The target is a glutaredoxin domain-containing protein from unclassified Caudoviricetes, and the binder is a nanobody whose residues are numbered sequentially along the chain.

Target sequence: MIEVYTSPSCPKCAAIKMYLDAQKVNYLEKSVTVEKFMGELVAQNILTVPVVKYGDKICTGFNKKFLDGVIQDVRCNKNN
Starting binder, the first reference: EVQLVESGGGLVQAGGSLRLSCVASGITEPLEVQAWYRQPPGNERDWVATILDDLIKYADSVKGRFTVSRDNAKNTLYLQMNSLEPEDTATYYCWDNDYDIWGQGTLVTVSS

Predicted complex (target, then binder):
């Protein structure tokens, strides 16, 4: 499952959700207004949002090439 | 130095139209993800629309009235605003993802 860490009023977060919705892939939104999700990022020394995570793959910010790679992996795993 | 400069704001009566421009300078490649935001007087910045390549999404409050377009040859993002209402009064800002920068804003005032 693709995980997207977000905050309110975040232009890059909105762009990621917009892109994933357009690609029709499922993702779990983890708002950092929930202390547990903020703690997950801090534990990895990540102090910014958005963060996109899929398995061992992680990226901060909006990165289309990273997103496309994760989407492809999701689609391949769905066939397995 | 990368800069975004908005223009095209002004005073318009309700029901009127304006077209805003956001010119990017100092860039070396076409911008991929950009957005329009607006800040009503005394309020927080509100999202208006985001363009990601050919994908465009609008806030519900402007859908059907505002249209975003982009001319990569001129490095210019546009916001066509039709059927303007007094609640559209705000300073309009463009934003770019790659450089994470904002323009200085252009004021739009819609009178009733």
């Amino acid at each position: 499952m693709i995980e997207v860490y977000t905050s309110p009023s975040c232009p890059k977060c909105a762009a990621i959700k917009m892109y994933l919705d357009a690609q029709k892939v499922n993702y779990l939104e983890k708002s950092v207004t929930v202390e547990k999700f903020m703690g997950e990022l801090v534990a990895q020394n990540i102090l910014t949002v958005p963060v996109v995570k899929y398995g061992d793959k992680i990226c901060t910010g909006f990165n289309k090439k990273f997103l496309d790679g994760v989407i492809q992996d999701v689609r391949c795993n769905k066939n397995n | 130095e990368v800069q975004l400069v908005e223009s095209g704001g002004g005073l318009v009566q309700a029901g009127g139209s304006l077209r805003l421009s956001c010119v990017a300078s100092g860039i070396t490649e076409p911008l991929e993800v950009q957005a329009w935001y607006r800040q009503p007087p005394g309020n927080e910045r509100d999202w208006v629309a985001t363009i990601l390549d050919d994908l465009i999404k609008y806030a519900d409050s402007v859908k059907g009235r505002f249209t975003v377009s982009r001319d990569n040859a001129k490095n210019t993002l546009y916001l066509q605003m039709n059927s303007l209402e007094p609640e559209d009064t705000a300073t309009y800002y463009c934003w770019d993802n790659d450089y994470d920068i904002w323009g200085q804003g252009t004021l739009v005032t819609v009178s009733s």

Every structure and every effect described here was computed, the effects by comparing how a structure prediction model scored each interface against that of the reference; none was measured.

Assessed E32D+D100Q; the binder was predicted to underperform the reference. E32, in CDR1, had rested against the target's K64, while D100, in CDR3, lay against the target's K12 and formed a salt bridge with it. The model settled on no reliable placement for either new side chain. E32D kept the negative charge on a shorter side chain, whereas D100Q removed a charge that had faced a lysine. That loss may have been the costlier one, but the pair was not separated. The reference stayed as it was.

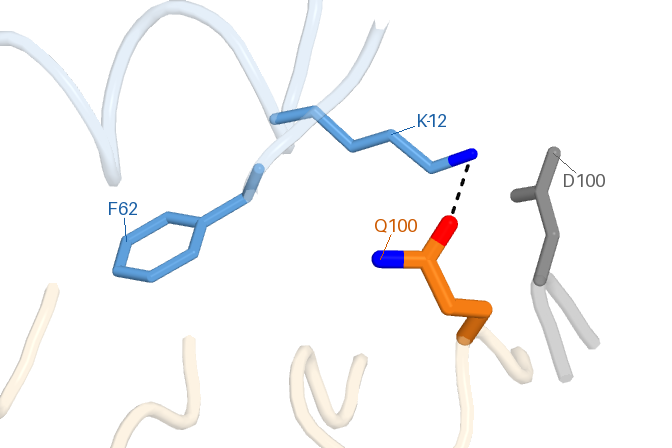
Close-up of D100Q near target residues K12 and F62, with the old side chain in gray, the new one in orange and the target's residues in blue. These views use one predicted model apiece and draw its polar contacts as dashes; a bond that most other predictions lack is treated as absent in the text.

After V33A, the binder was predicted to hold on to the target more loosely than the reference did. V33 is a CDR1 residue, and its side chain had lain against the target's F62, a large aromatic residue in a loop. The position of A33 was not predicted with confidence. Alanine is also nonpolar but smaller, so it probably offered F62 less surface to bury. V33 was retained.

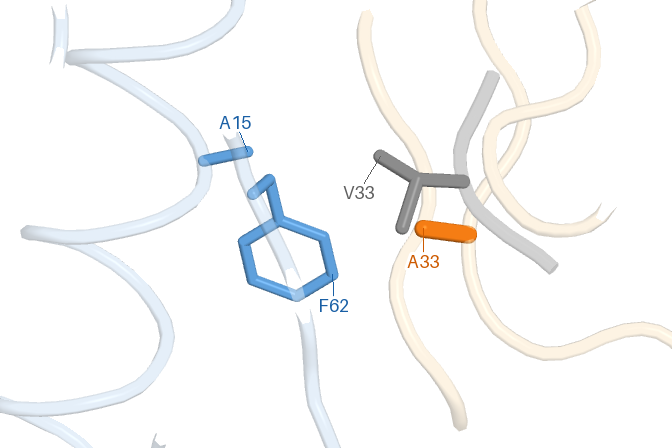
Close-up of V33A near target residues A15 and F62.

Our model estimated that D53N+L55F diminished binding. Both residues belong to CDR2. D53 had formed a salt bridge with the target's K64, and L55 had nestled against the target's M18 and A22. Neither replacement was placed dependably. Asparagine is neutral and cannot keep a salt bridge, while phenylalanine is bulkier than leucine and may have suited the space less well. Either change could account for the result. Neither was carried forward.

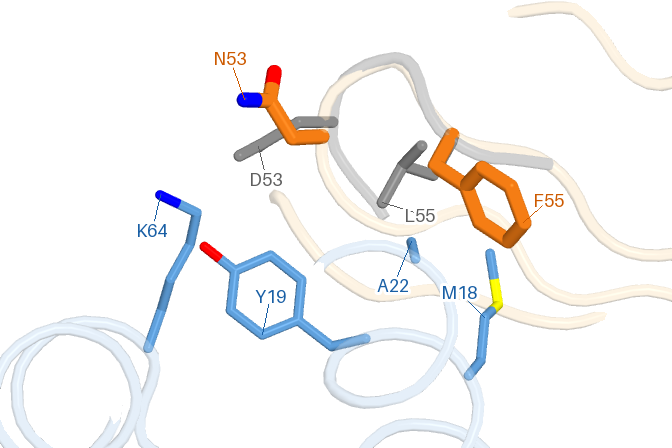
Close-up of D53N and L55F, laid onto the earlier design's pose, with target residues M18, Y19, A22 and K64.

Model output for D100Y: impaired predicted binding to the target. This candidate changed D100 alone, so the effect belongs to that swap. The aspartate had both touched the target's K12 and paired with its positive charge. Tyrosine is large and neutral, and its pose remained uncertain. The likely cost was the lost charge pairing, though the added bulk may have contributed. The reference kept D100.

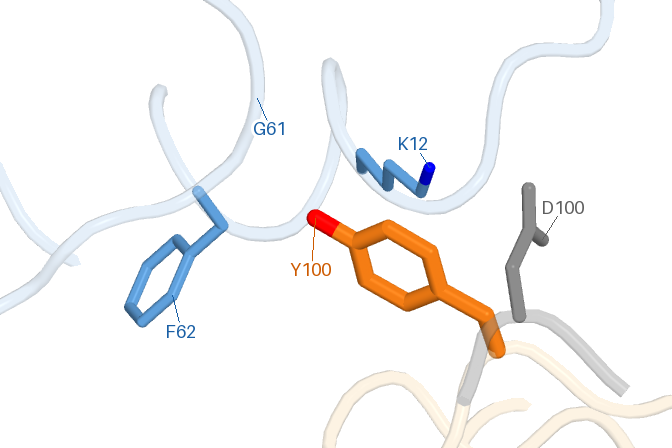
Close-up of D100Y near target residues K12, G61 and F62.

Once L55Y+D100E was introduced, the binder became a weaker binder by prediction. L55 had been in contact with the target's M18 and A22, and D100 with K12, including the salt bridge. No trustworthy pose emerged for either new residue. D100E preserved the negative charge but lengthened the side chain. L55Y brought a bulky ring and a polar hydroxyl to a nonpolar contact, which may have been the greater burden, but the two effects cannot be divided. The reference was unchanged.

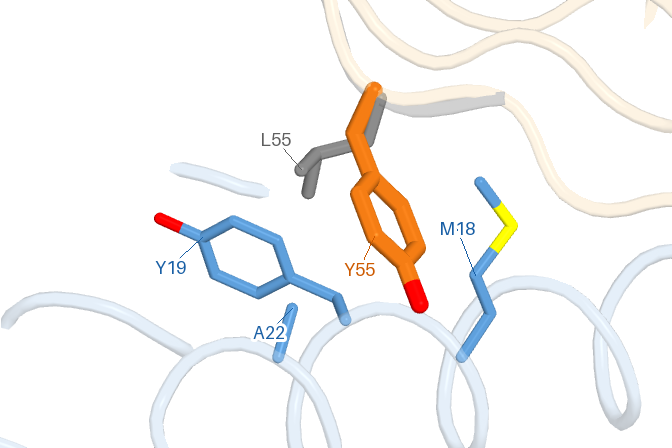
Close-up of L55Y, laid onto the earlier design's pose, with target residues M18, Y19 and A22.

Assessed L52N+D100E; the binder was predicted to underperform the reference. L52, in CDR2, had bridged the target's Y19 and F62, two aromatic residues. D100 again stood opposite K12. The model could not place N52 or E100 convincingly. Asparagine is polar and would be expected to gain less than leucine from burial against aromatic rings. Since D100E came with it, that explanation remains provisional. Both original residues stayed.

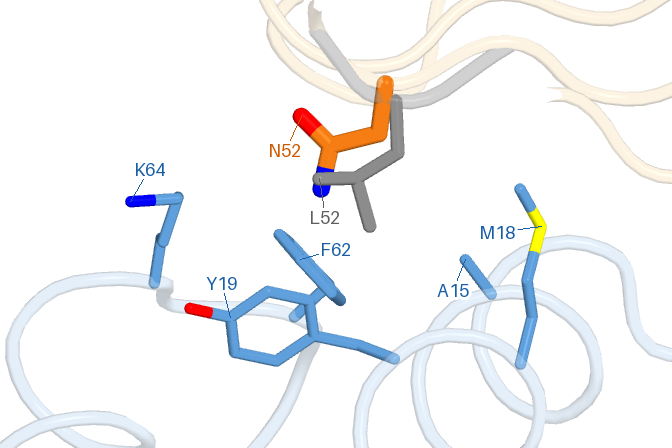
Close-up of L52N, laid onto the earlier design's pose, with target residues A15, M18, Y19, F62 and K64.

After Q34M+D53P, the binder was predicted to hold on to the target more tightly than the reference did. Q34, in CDR1, had no lasting contact with the target, and neither did M34. At position 53 the salt bridge with the target's K64 disappeared, although P53 still touched that lysine. Elsewhere, the binder's W47 gained contact with the target's M18, and L52 gained A15 and M18, while E32 lost K64. The wider nonpolar contact may explain the gain, but it cannot be credited to either swap. Both were carried forward in a new reference.

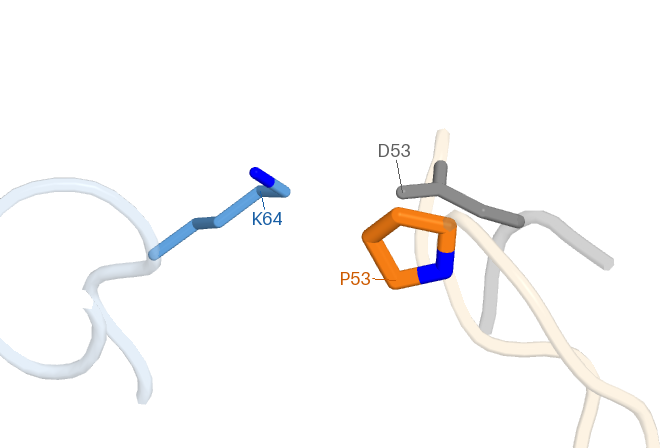
Close-up of D53P near target residue K64.

Our model estimated that L52I+I56L boosted binding. Both positions are in CDR2. L52 had touched the target's A15, M18, Y19 and F62; I52 kept all of these except M18. Residue 56 had no steady target contact before or after. Nearby, L55 gained contact with Y19, and the side chain of N97 gained a hydrogen bond to the backbone of F62. Isoleucine preserved the nonpolar character of position 52 in a different shape, and these new contacts may have helped. The swaps were not tested apart, and together they entered the new reference.

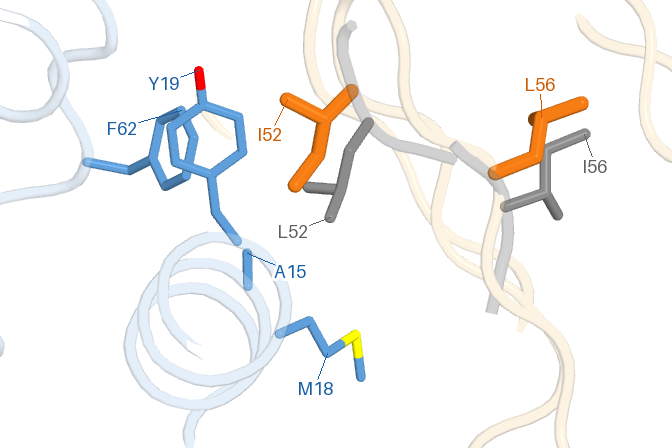
Close-up of L52I and I56L near target residues A15, M18, Y19 and F62.

Model output for W95Y+D100E: greatly impaired predicted binding to the target. W95, in CDR3, had covered the target's P11 and K12, and D100 had also been in contact with K12. Neither new side chain received a dependable position. Tyrosine is aromatic but smaller than tryptophan, so reduced coverage is a plausible cause. D100E kept its charge, yet its share of the loss is unknown. The reference retained W95 and D100.

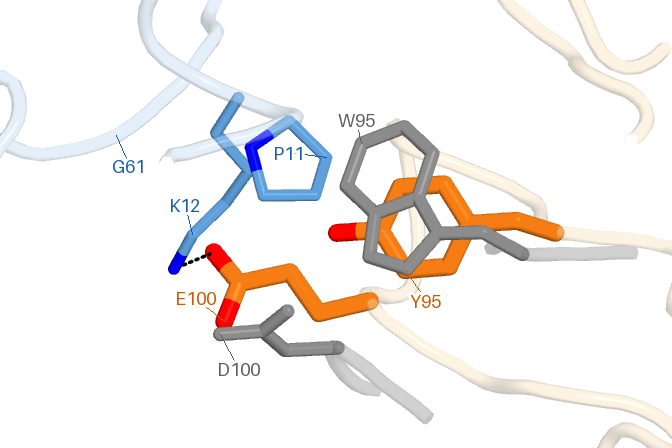
Close-up of W95Y and D100E near target residues P11, K12 and G61.

Once D54G was introduced, the binder became neither a tighter nor a weaker binder by prediction. D54 lies in CDR2 and had no lasting contact with the target; G54 had none either. The swap removed a negative charge and the whole side chain beyond the backbone, with little predicted consequence. That fits a position outside the direct interface. D54 remained in the reference.

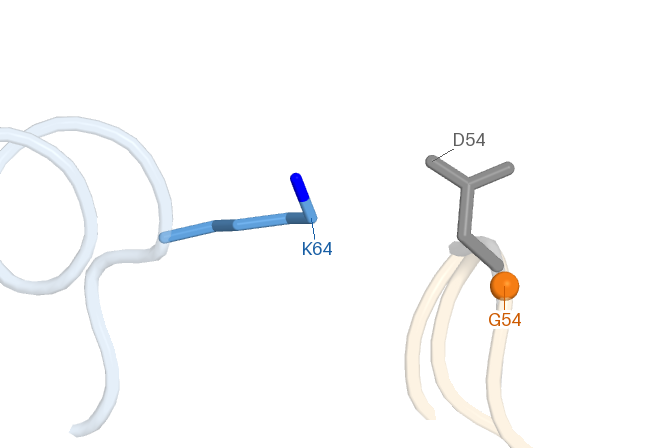
Close-up of D54G near target residue K64.

Assessed I52V+P53A; the binder was predicted to underperform the reference by a wide margin. In CDR2, V52 kept contact with the target's Y19 and F62 and gained M18, but lost A15. A53 no longer reached K64, which P53 had touched. Around them, T50 gained A15 and W47 lost M18. Both new side chains are smaller, and the reduced reach may have mattered. Still, the contacts were partly exchanged rather than simply lost, and they do not fully explain so large a drop. I52 and P53 stayed.

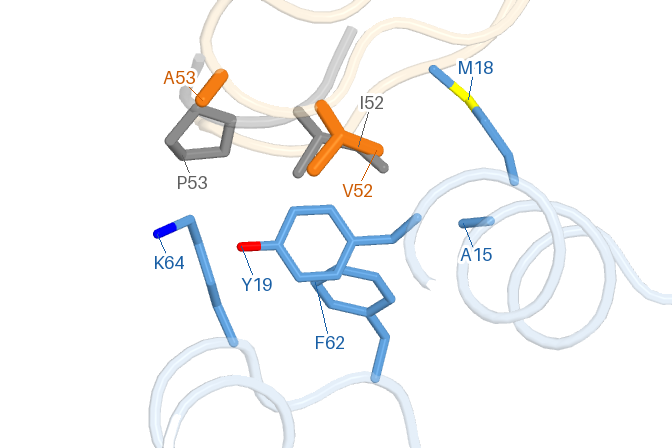
Close-up of I52V and P53A near target residues A15, M18, Y19, F62 and K64.

After W95F, the binder was predicted to hold on to the target much more loosely than the reference did. This swap stood alone, so the large loss can be assigned to position 95. The tryptophan had lain across the target's P11 and K12; the model gave F95 no firm placement. Phenylalanine is aromatic but has a smaller ring system. Aromaticity alone was therefore not enough, and the size of tryptophan probably mattered. W95 was kept.

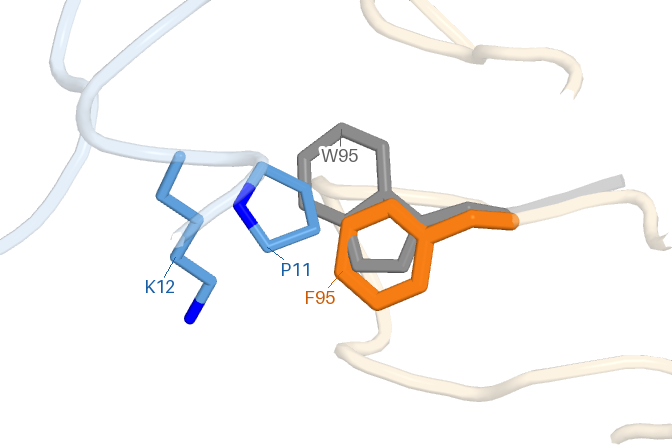
Close-up of W95F near target residues P11 and K12.

Our model estimated that V33W strongly diminished binding. V33 had made a compact nonpolar contact with the target's F62 from CDR1. Tryptophan is nonpolar over most of its surface but much larger, and its predicted position was unreliable. Crowding is a reasonable inference. The smaller alanine had also been predicted to weaken binding, which suggests that the site suits a side chain of intermediate size. The reference kept V33.

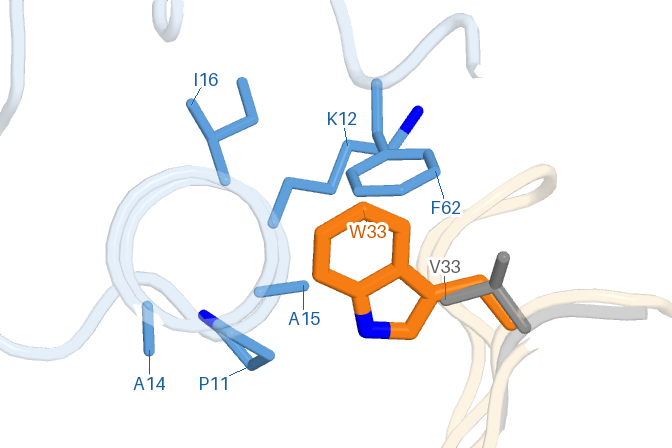
Close-up of V33W, laid onto the earlier design's pose, with target residues P11, K12, A14, A15, I16 and F62.

Model output for T50P: greatly impaired predicted binding to the target. T50, in CDR2, had rested against the target's M18, and no confident position was found for P50. Proline restricts the backbone, so it may have disturbed the loop as well as this one contact. The swap was tested alone, which ties the loss to position 50. T50 stayed in place.

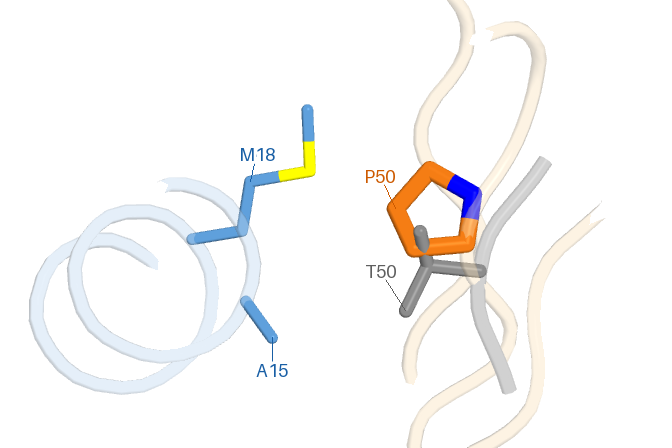
Close-up of T50P near target residues A15 and M18.

Once D54S+L55N was introduced, the binder became a much weaker binder by prediction. D54 had made no steady target contact, whereas L55 had lain against the target's Y19 and A22. Both replacements were left without a reliable pose. L55N put a polar amide where a nonpolar side chain had been, a likely source of the loss. The earlier D54G result makes position 54 a less obvious suspect, but does not clear D54S. Neither swap was adopted.

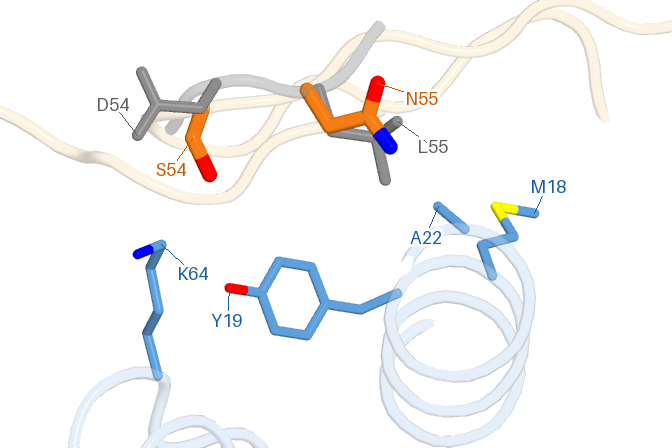
Close-up of D54S and L55N, laid onto the earlier design's pose, with target residues M18, Y19, A22 and K64.

Assessed P53D; the binder was predicted to outperform the reference. P53 had touched the target's K64 without any charge pairing. D53 kept that contact and added a salt bridge, a natural match between an acid and a lysine. As a single swap, it earned the predicted gain by itself. It also restored the starting residue at position 53, now alongside M34, I52 and L56. D53 was carried into the new reference.

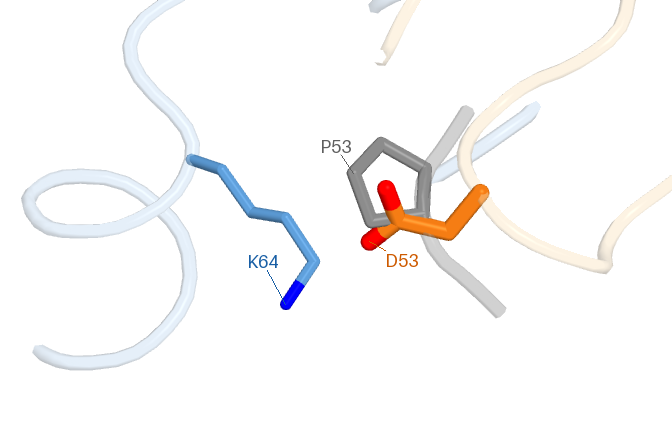
Close-up of P53D near target residue K64.

After L55I+N97D, the binder was predicted to hold on to the target much more loosely than the reference did. I55 kept the leucine's contacts with the target's Y19 and A22. In CDR3, N97 had hydrogen-bonded to K12 through both its backbone and its side chain, while its side chain also bonded to the backbone of F62 and touched that residue. D97 kept the backbone bond and gained a salt bridge with K12, but lost both links to F62. E32 also regained contact with K64. Losing F62 may have outweighed the new charge pairing, though L55I cannot be excluded. The reference was unchanged.

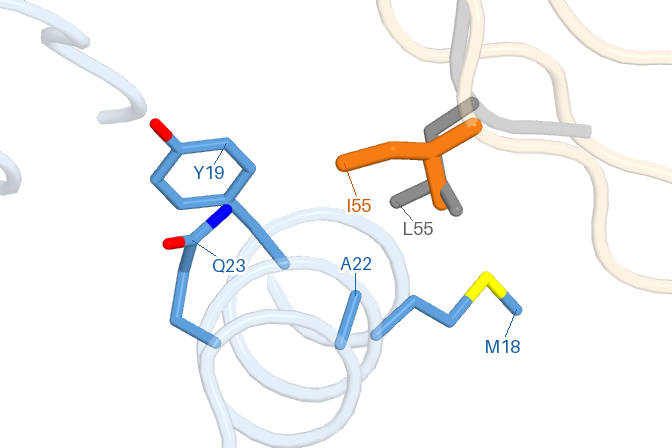
Close-up of L55I near target residues M18, Y19, A22 and Q23.

Our model estimated that T50E+N97L strongly diminished binding. T50 had been in contact with the target's M18, and N97 had linked K12 and F62. The model was unsure where both new side chains belonged. Glutamate would bring a charge towards nonpolar M18, and leucine cannot form the side-chain hydrogen bonds that asparagine made. Either could be harmful, and the candidate does not separate them. T50 and N97 remained.

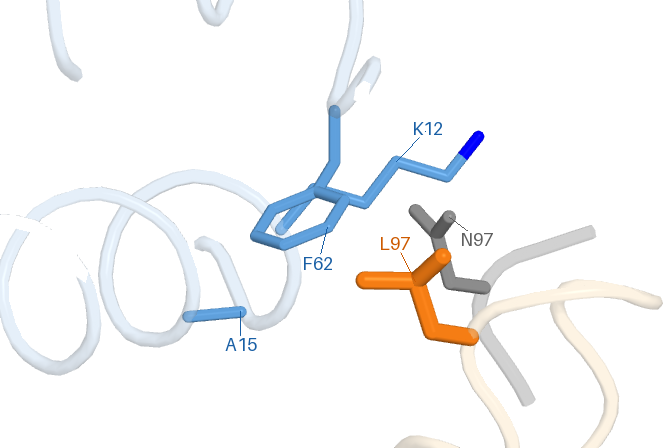
Close-up of N97L near target residues K12, A15 and F62.

Model output for I52E: greatly impaired predicted binding to the target. I52 had fitted against the target's A15, Y19 and F62, but E52 had no dependable pose. Replacing a nonpolar side chain with a charged one probably made burial there costly. This was a single swap, so the large loss belongs to position 52. I52 was retained.

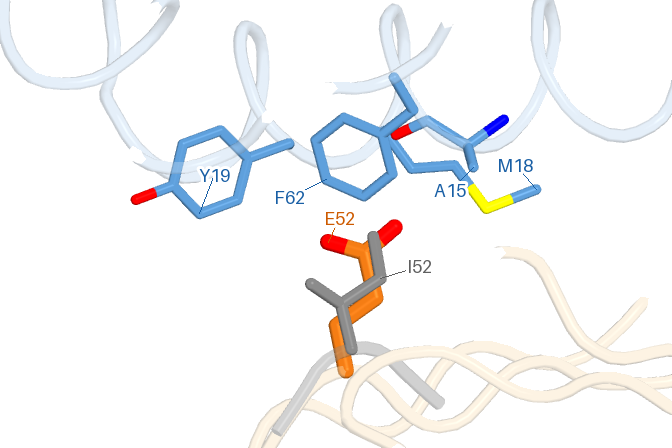
Close-up of I52E near target residues A15, M18, Y19 and F62.

The best design overall was therefore the reference established by P53D. It differs from the starting binder by Q34M, L52I and I56L, and was predicted to bind far better, with moderate confidence in the modelled interface.

Final binder: EVQLVESGGGLVQAGGSLRLSCVASGITEPLEVMAWYRQPPGNERDWVATIIDDLLKYADSVKGRFTVSRDNAKNTLYLQMNSLEPEDTATYYCWDNDYDIWGQGTLVTVSS

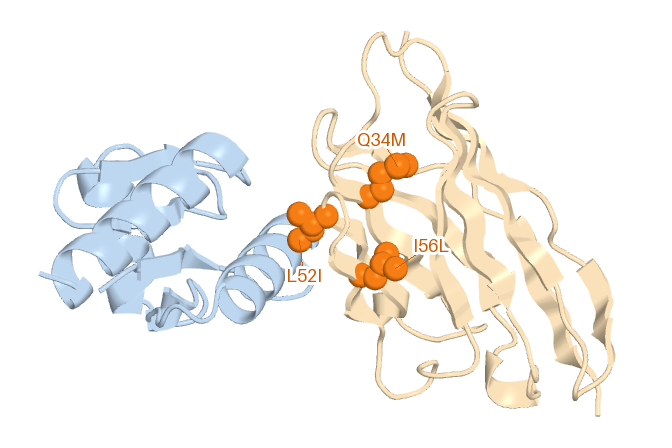
The whole final complex, with the target in pale blue, the binder in pale orange and the side chains that differ from the start as orange spheres.

For this target, the predictions favor a nonpolar CDR2 surface against the helical residues A15, M18, Y19 and A22, flanked by polar and charged contacts to two lysines. Position 52 needs a nonpolar side chain: isoleucine arrived in a favorable pair, while glutamate alone was strongly unfavorable. Leucine remains the best-supported choice at 55, though every alternative there was tested with another swap. Threonine is favored at 50, and proline should be avoided.

In CDR3, tryptophan at 95 is the clearest requirement, covering P11 and K12; phenylalanine alone brought a large predicted loss. Asparagine at 97 is favored for linking K12 with F62, although its replacements were tested only in pairs. An acid suits position 100 opposite K12. Aspartate is the safer choice, since tyrosine alone was worse and glutamate appeared only in losing pairs.

In CDR1, valine at 33 suits F62 better than either a smaller alanine or a much larger tryptophan. At 53, aspartate pairs with K64 and was favored over proline in a direct comparison. Position 54 tolerated glycine and offers more freedom. M34 and L56 came with favorable pairs but touched nothing on the target, so their individual value remains unknown.